The binder covers a loop-rich surface of an NlpC/P60 domain-containing protein, where the target offers aromatic rings, exposed backbone groups and a glutamate. All structures and outcomes here are a model's predictions rather than measurements, and real binding may differ.

The target sequence is: MFRKRSFLYLLAALYTVAALAFPAQAIHAKGKGTIASIPASDQNAHLPFKTATTKRQAILTTANDLIGIPYVWGGNDLSGFDCSGFIEYIFKSNGLYMPRTTNQQQYFGQPVDLNNVQPGDLYFFEEDNQVYHVALALEDGYYLHAPSPGKAVSYGHVGRFAPQFANRVINDL

The starting design, a helical minibinder of 76 residues, is: MNFSKEEKLVIAELMVEFLMENGAEAASSEEGKKEFAEIVREEGGVDISDEDVEELFKLYREHPAHFFYKMGLKPQ

Here is the predicted structure of the unmutated complex.
């Protein structure tokens, strides 16, 4: 069912059905055994800390709840996200400031060595001095992101798509 | 593939729409790629071969965010 000239008029309806169909929530449940052998982090991603780590836990929880929401170019709400819109949304939903665009986000926070990345840090993907993608770091080189048109908020791993730098955007204090 | 900067952008914009309408799996099928080729020719006015379409979807599958960047689409 390929229709050329009506794509833009129907995007919200189509991807909402596709993204929010229980396969995405079933993928979350399905991840409990087979796909990717989701690292122990799926049980430990919610371990609480009482200060800046409470903000970190809230961000990680919000991000996890958005798995399956479709990628929408320019999107920044529950109808769909682009890469930076996903990041902006999870922070603003928790009362924290985050710039809208990838180009702005690359300068937000403090640089952190890729070997010292913590869950809640941002990974940036760059080529030719242009940042073209951003993701929310998890443990063990995993991340959550809105990856591209045709896909939805999902896990990635630095071993498959290596970021070039990272910023710490949540204060541990 | 040997497209101008302007042709790449047209192809990329149509591919975004096609992927958003159909999802990656259906769009990347043999039927999806044939339909996409027709969309590029008819809506985009770009003469694209089946070999070019295969390469586009291969690059998209391998590094999707990077693929769109290289086609000239700037992220928000």
């Amino acid at each position: 069912m390929f229709r050329k000239r009506s794509f833009l008029y129907l995007l919200a309806a189509l991807y909402t059905v596709a993204a929010l169909a229980f396969p995405a929530q079933a993928i979350h449940a399905k991840g409990k055994g087979t796909i990717a052998s989701i690292p122990a982090s799926d049980q430990n991603a919610h371990l609480p800390f009482k200060t800046a780590t409470t903000k970190r836990q809230a961000i990680l929880t919000t991000a996890n709840d958005l798995i399956g929401i479709p990628y929408v170019w320019g999107g920044n709400d529950l109808s769909g996200f682009d890469c930076s819109g996903f990041i902006e949304y999870i922070f603003k939903s928790n009362g924290l400031y985050m710039p809208r665009t990838t180009n702005q986000q690359q300068y937000f926070g403090q640089p952190v060595d890729l070997n010292n990345v913590q869950p809640g840090d941002l990974y940036f993907f760059e080529e030719d001095n242009q940042v073209y993608h951003v993701a929310l770091a998890l443990e063990d080189g995993y991340y959550l992101h809105a990856p591209s048109p045709g896909k939805a908020v999902s896990y990635g791993h630095v071993g498959r798509f290596a970021p070039q730098f990272a910023n710490r955007v949540i204060n541990d204090l | 593939m040997n497209f101008s900067k302007e042709e790449k952008l047209v192809i990329a914009e149509l591919m975004v729409e096609f992927l958003m309408e159909n999802g990656a799996e259906a769009a990347s099928s043999e039927e999806g790629k044939k339909e996409f080729a027709e969309i590029v020719r008819e809506e985009g006015g770009v003469d694209i071969s089946d070999e070019d379409v295969e390469e586009l979807f291969k690059l998209y599958r391998e590094h999707p965010a990077h693929f769109f960047y290289k086609m000239g689409l700037k992220p928000q």

Each candidate is made from the best design so far, called the template. Substitutions are always in the binder, and target residues are marked as such.

Can you tell whether E62->Q/P75->A improves or worsens predicted binding? E62 has no lasting contact, while P75, in the binder's tail, rests on target Y132. Neither; the prediction looks neutral, and the template stays. A75 still meets that tyrosine and Q62 only grazes target F161, so the proline ring seems dispensable.

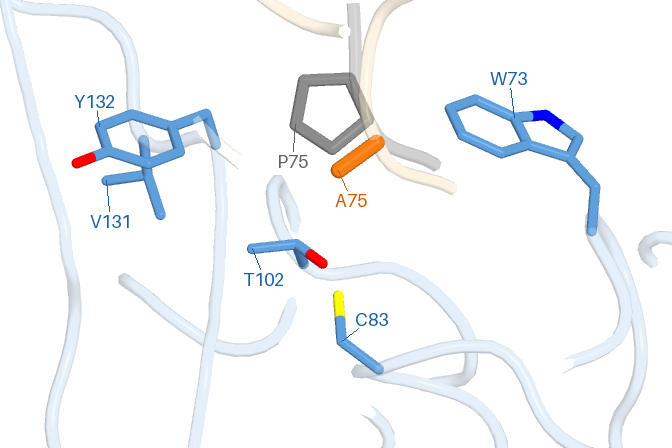
P75->A near target W73, T102 and Y132, with the old side chain gray, the new one orange and target residues blue. Throughout, dashed lines are the polar contacts of just the one model drawn; a bond that most other predictions lack is treated as absent in the text.

True or false: M20->Q, replacing a first-helix methionine that lies against target V72 and P149, is expected to loosen binding? False; predicted binding is tighter, and this becomes the template. Q20 still meets target P149 and adds a hydrogen bond to the backbone of target W73. Glutamine has a similar reach to methionine, and its amide probably helps by pairing with an exposed backbone group.

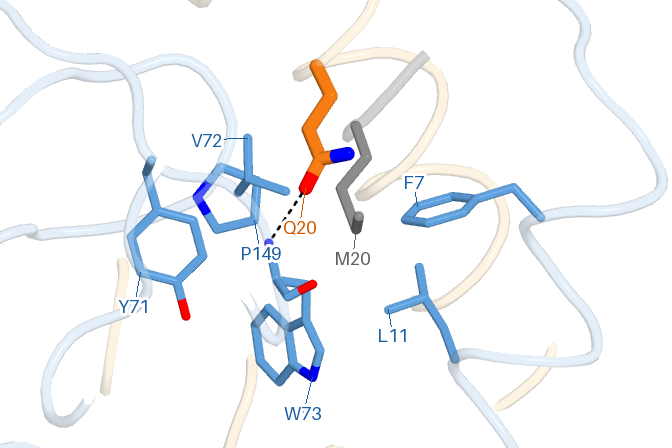
M20->Q with target V72, W73 and P149.

Would ordering I39->A/E42->M/F68->M be expected to give you a better binder? I39 and E42 sit in the third helix, off the interface, while F68 presses against target W73 and P149. No, the prediction is far worse. M68 keeps both partners, but Q20 loses its contacts and L19 leaves target G150. Removing bulk may disturb the packing that positions the first helix, though no single substitution can be blamed.

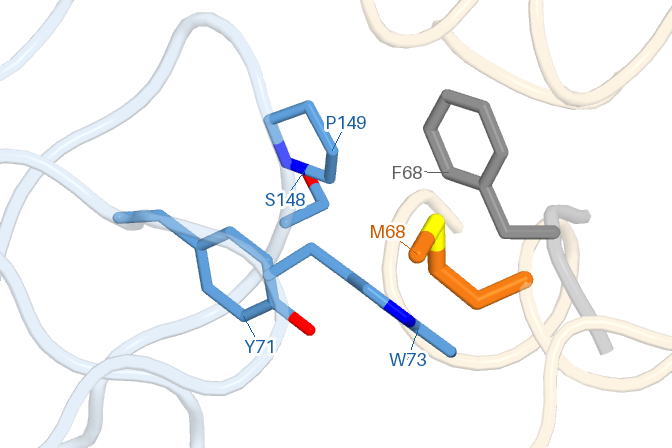
F68->M with target Y71, W73, S148 and P149.

How does L14->Y/E17->D/I39->W compare with the template, given that none of these helical residues steadily touches the target? It is predicted to underperform badly. W39 reaches target R3, while Y14 and D17 find no partner. The contacts do not explain the loss, although the larger rings might strain the binder's own fold.

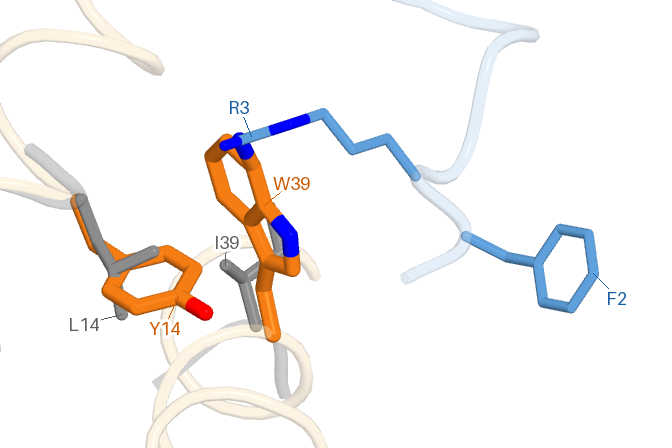
I39->W/L14->Y near target F2 and R3, with the old binder laid onto the new pose.

Does E62->K/H63->N improve or worsen computed binding? E62 has no regular partner, and the loop residue H63 only brushes target R160 and F161. Neither; modelled binding is about the same, so the template stands. N63 settles against target F161 and K62 stays free, suggesting that charge at position 62 matters little.

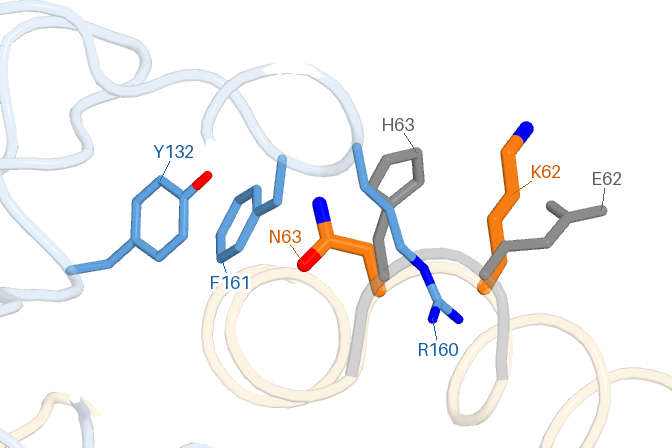
E62->K/H63->N with target Y132, R160 and F161.

True or false: I39->E/A65->Q/H66->F is predicted to bind less tightly than the template? I39 is off the interface, A65 touches target Y132, H133 and F161, and H66 lies on target Y132 while hydrogen bonding to target E127. True, the prediction is far worse, and no reliable bound arrangement emerges. A charge at a possible core position, an amide among aromatic rings or a bulky phenylalanine could each be responsible.

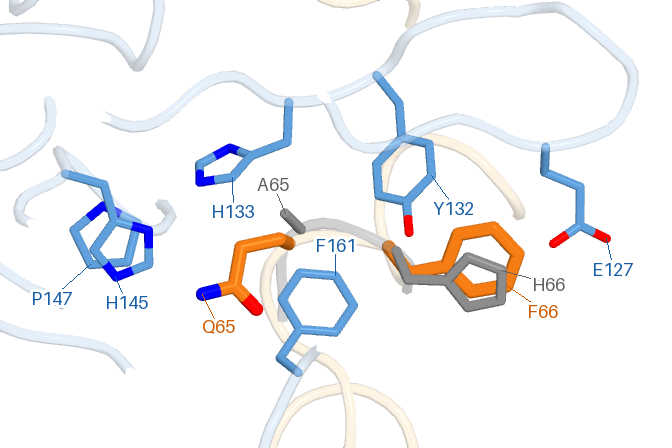
A65->Q/H66->F with target E127, Y132, H133 and F161.

Would H63->N alone, replacing the histidine that skims target R160 and F161, give you a better predicted binder? No, an equivalent one is expected, and it is not kept. N63 again rests on target F161, and P64 gains contact with target S148. These small additions apparently contribute little.

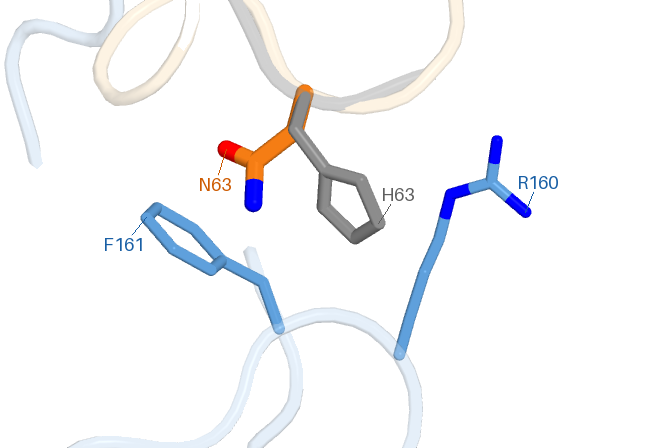
H63->N beside target R160 and F161.

How does L19->V/Y69->E/Q76->E affect the binder? L19 covers target P149 and G150, Y69 lies along target Q130 and Y132 and hydrogen bonds to the backbone of target E127, and the Q76 backbone bonds to target S84 and T102. The candidate is expected to fall far below the template, and it cannot be placed with confidence. Losing the tyrosine and putting a negative charge near target E127 is one plausible cause among the three changes.

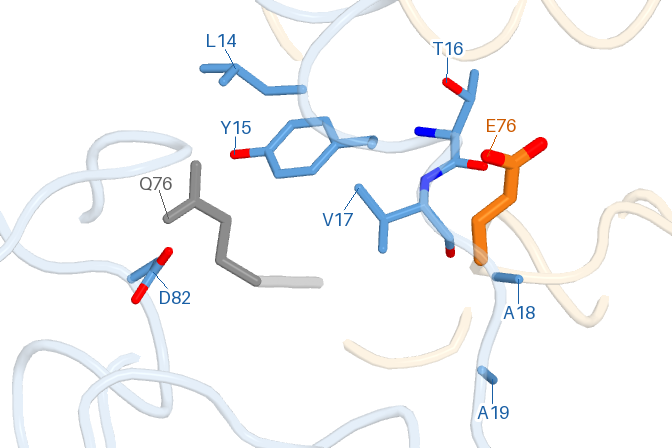
Q76->E laid onto the earlier design's pose, with target L14 through A19 and D82.

Can you tell whether P64->F, at a loop proline that lightly touches target S148 and K151, helps or hurts? It greatly worsens predicted binding. F64 leans on target K151, while L19 loses target G150. Proline restricts the backbone and may hold this loop in a useful shape, which a larger contact surface apparently cannot replace.

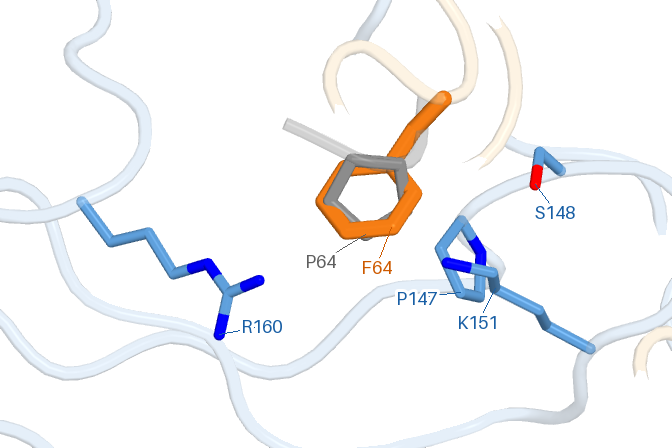
P64->F with target P147, S148, K151 and R160.

True or false: V16->I/H66->A/K74->Y weakens modelled binding? V16 sits against target W73 and P149, H66 engages target E127 and Y132, and K74 grazes target W73 and Q130. False; computed binding is tighter, and all three enter the template. The binder shifts, with I16 keeping the same partners, A66 retaining only target Y132, and Y74 brushing target W73. The P64 backbone gains a hydrogen bond to target S148, while L19 leaves target G150 and A65 leaves target Y132. The new seating may outweigh the lost histidine hydrogen bond, but the credit cannot be divided.

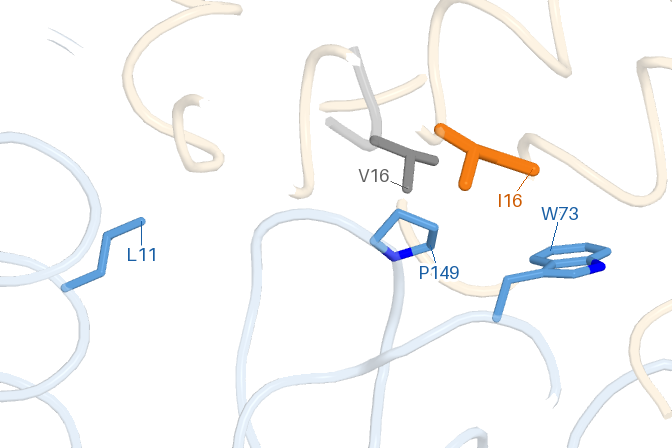
V16->I with target L11, W73 and P149.

Would ordering E21->D/G23->I/K70->Y be a step up? E21 and G23 make glancing contact with target K4 and G150, respectively, and K70 forms a salt bridge with target E127. No, a far worse binder is predicted, with no dependable placement. Tyrosine cannot keep the salt bridge, and isoleucine may not fit a turn that suits glycine; either could matter.

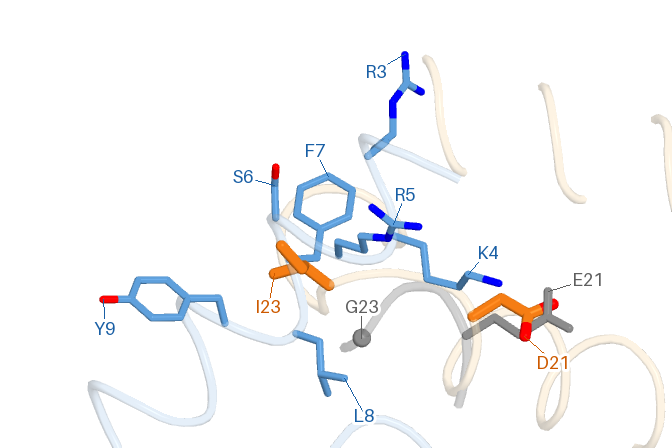
E21->D/G23->I laid onto the earlier design's pose, with target R3 through Y9.

How does L73->A, shortening a tail leucine that rests on target W73, compare with the template? It is predicted to underperform. A73 still touches the tryptophan and Q20 picks up target V72, but a methyl group likely covers the broad ring less well than leucine does.

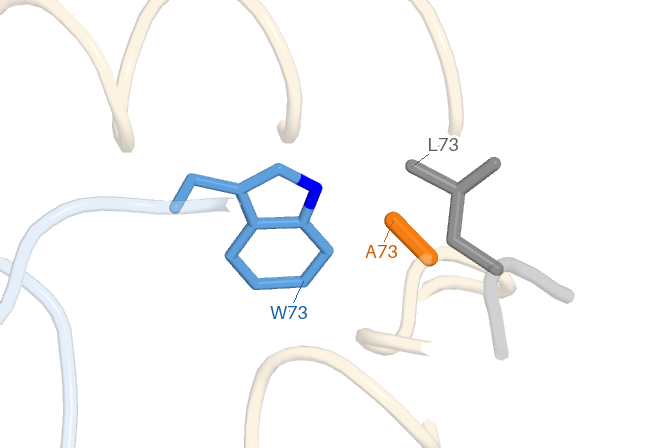
L73->A beside target W73.

Does E21->D/A24->M/P64->S improve or worsen modelled binding? E21 skims target K4, A24 nestles against target G150 with a hydrogen bond between their backbones, and P64 holds target S148 and K151. It sharply worsens predicted binding, and the binder moves. D21 meets target R3, M24 keeps only the backbone bond, and S64 bonds to target K151 instead of S148. This fits a shaping role for proline, though the other substitutions may share the blame.

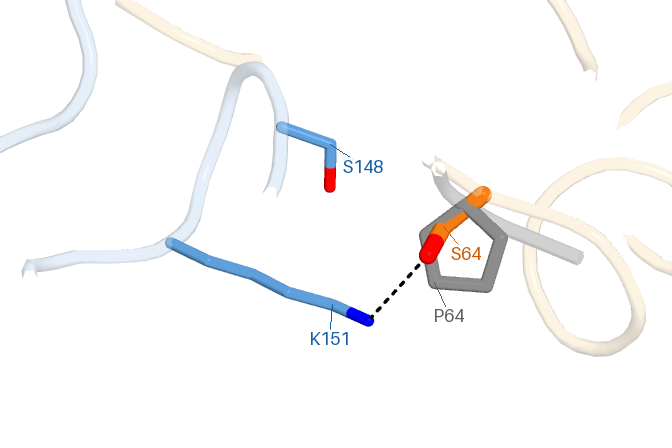
P64->S near target S148 and K151, with the old binder laid onto the new pose.

True or false: I16->M/E31->Q/Y60->H is expected to bind less tightly? I16 contacts target W73 and P149, E31 has no steady partner, and Y60, in the fourth helix, hydrogen bonds to the backbone of target P149. True, and by a large predicted margin. M16 keeps its partners and Q31 stays free, but H60 bonds to target S148 in a shifted complex. Histidine may be too short to reproduce the tyrosine's bond.

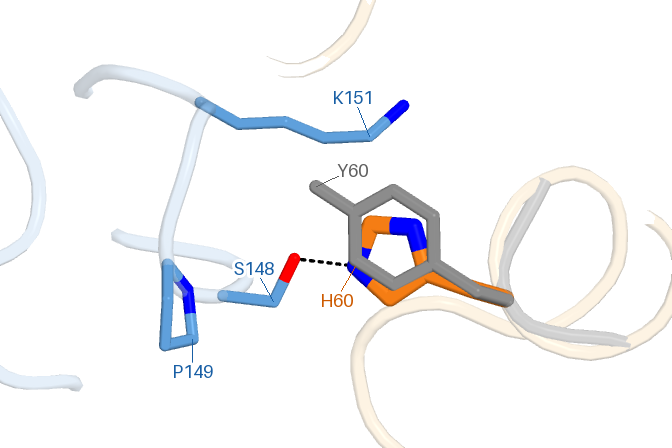
Y60->H near target S148, P149 and K151, with the old binder laid onto the new pose.

Would E31->K/A65->M be expected to give you a better binder? E31 lies off the interface, and A65 now touches target H133 and F161. Yes, a better one is predicted, and both substitutions are kept. M65 reaches target F125, H133, H145, P147 and F161, while A24 gains target K151 and P64 gains target F161. K31 finds no partner, so flexible methionine filling a ring-lined pocket is the likelier explanation, although it is not tested alone.

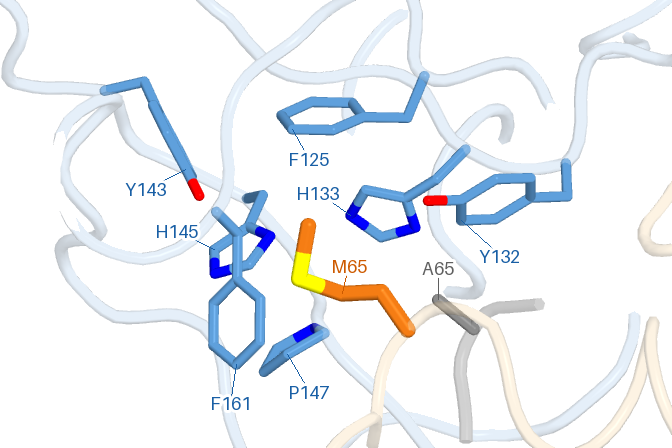
A65->M with target F125, H133, H145, P147 and F161.

How does L19->I/Y60->Q/A66->I measure up? L19 rests on target P149, Y60 bonds to that proline's backbone, and A66 touches target Y132. It is expected to do far worse than the template, and no trustworthy complex forms in the model. Glutamine may lack the tyrosine's reach, and the branched isoleucines may crowd close-fitting sites.

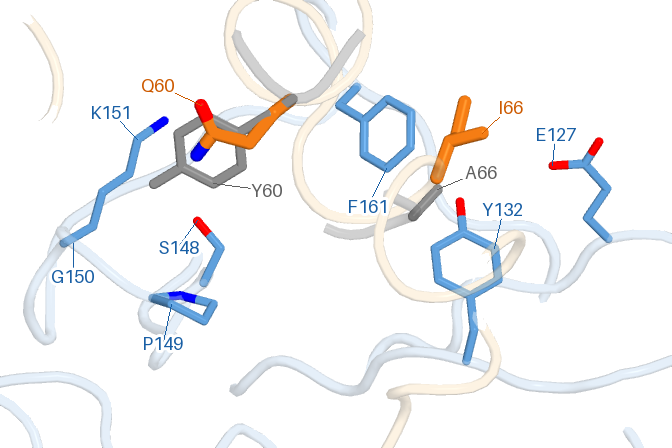
Y60->Q/A66->I with target E127, Y132, S148 and P149.

The best design overall carries V16->I/M20->Q/E31->K/A65->M/H66->A/K74->Y and is predicted to bind far better than the start, with a confidently modelled interface. Its sequence is: MNFSKEEKLVIAELMIEFLQENGAEAASSEKGKKEFAEIVREEGGVDISDEDVEELFKLYREHPMAFFYKMGLYPQ

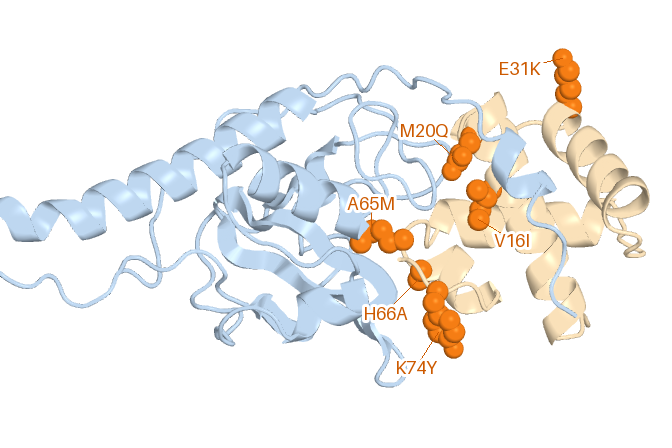
The final complex, with the target pale blue, the binder pale orange and side chains that differ from the start as orange spheres.

The predictions favor a binder that covers target W73 and P149 with substantial hydrophobic side chains, here I16, L19, F68 and L73, and extends a long, flexible one from position 65 toward target F125 and H145. Around these, they favor hydrogen bonds to the target's backbone, from the Q20 amide, the tyrosines at 60 and 69, and the backbones of A24 and Q76. K70 supplies a positive partner for target E127, while alanine suffices at 66, and positions 62, 63 and 75 tolerate the changes tried.

The clearest things to avoid are swapping the loop proline at 64 for a bulky ring and trimming L73. Replacing Y60, F68, Y69, K70 or the possibly structural I39 also looks unfavorable, though that evidence comes only from candidates with several substitutions at once.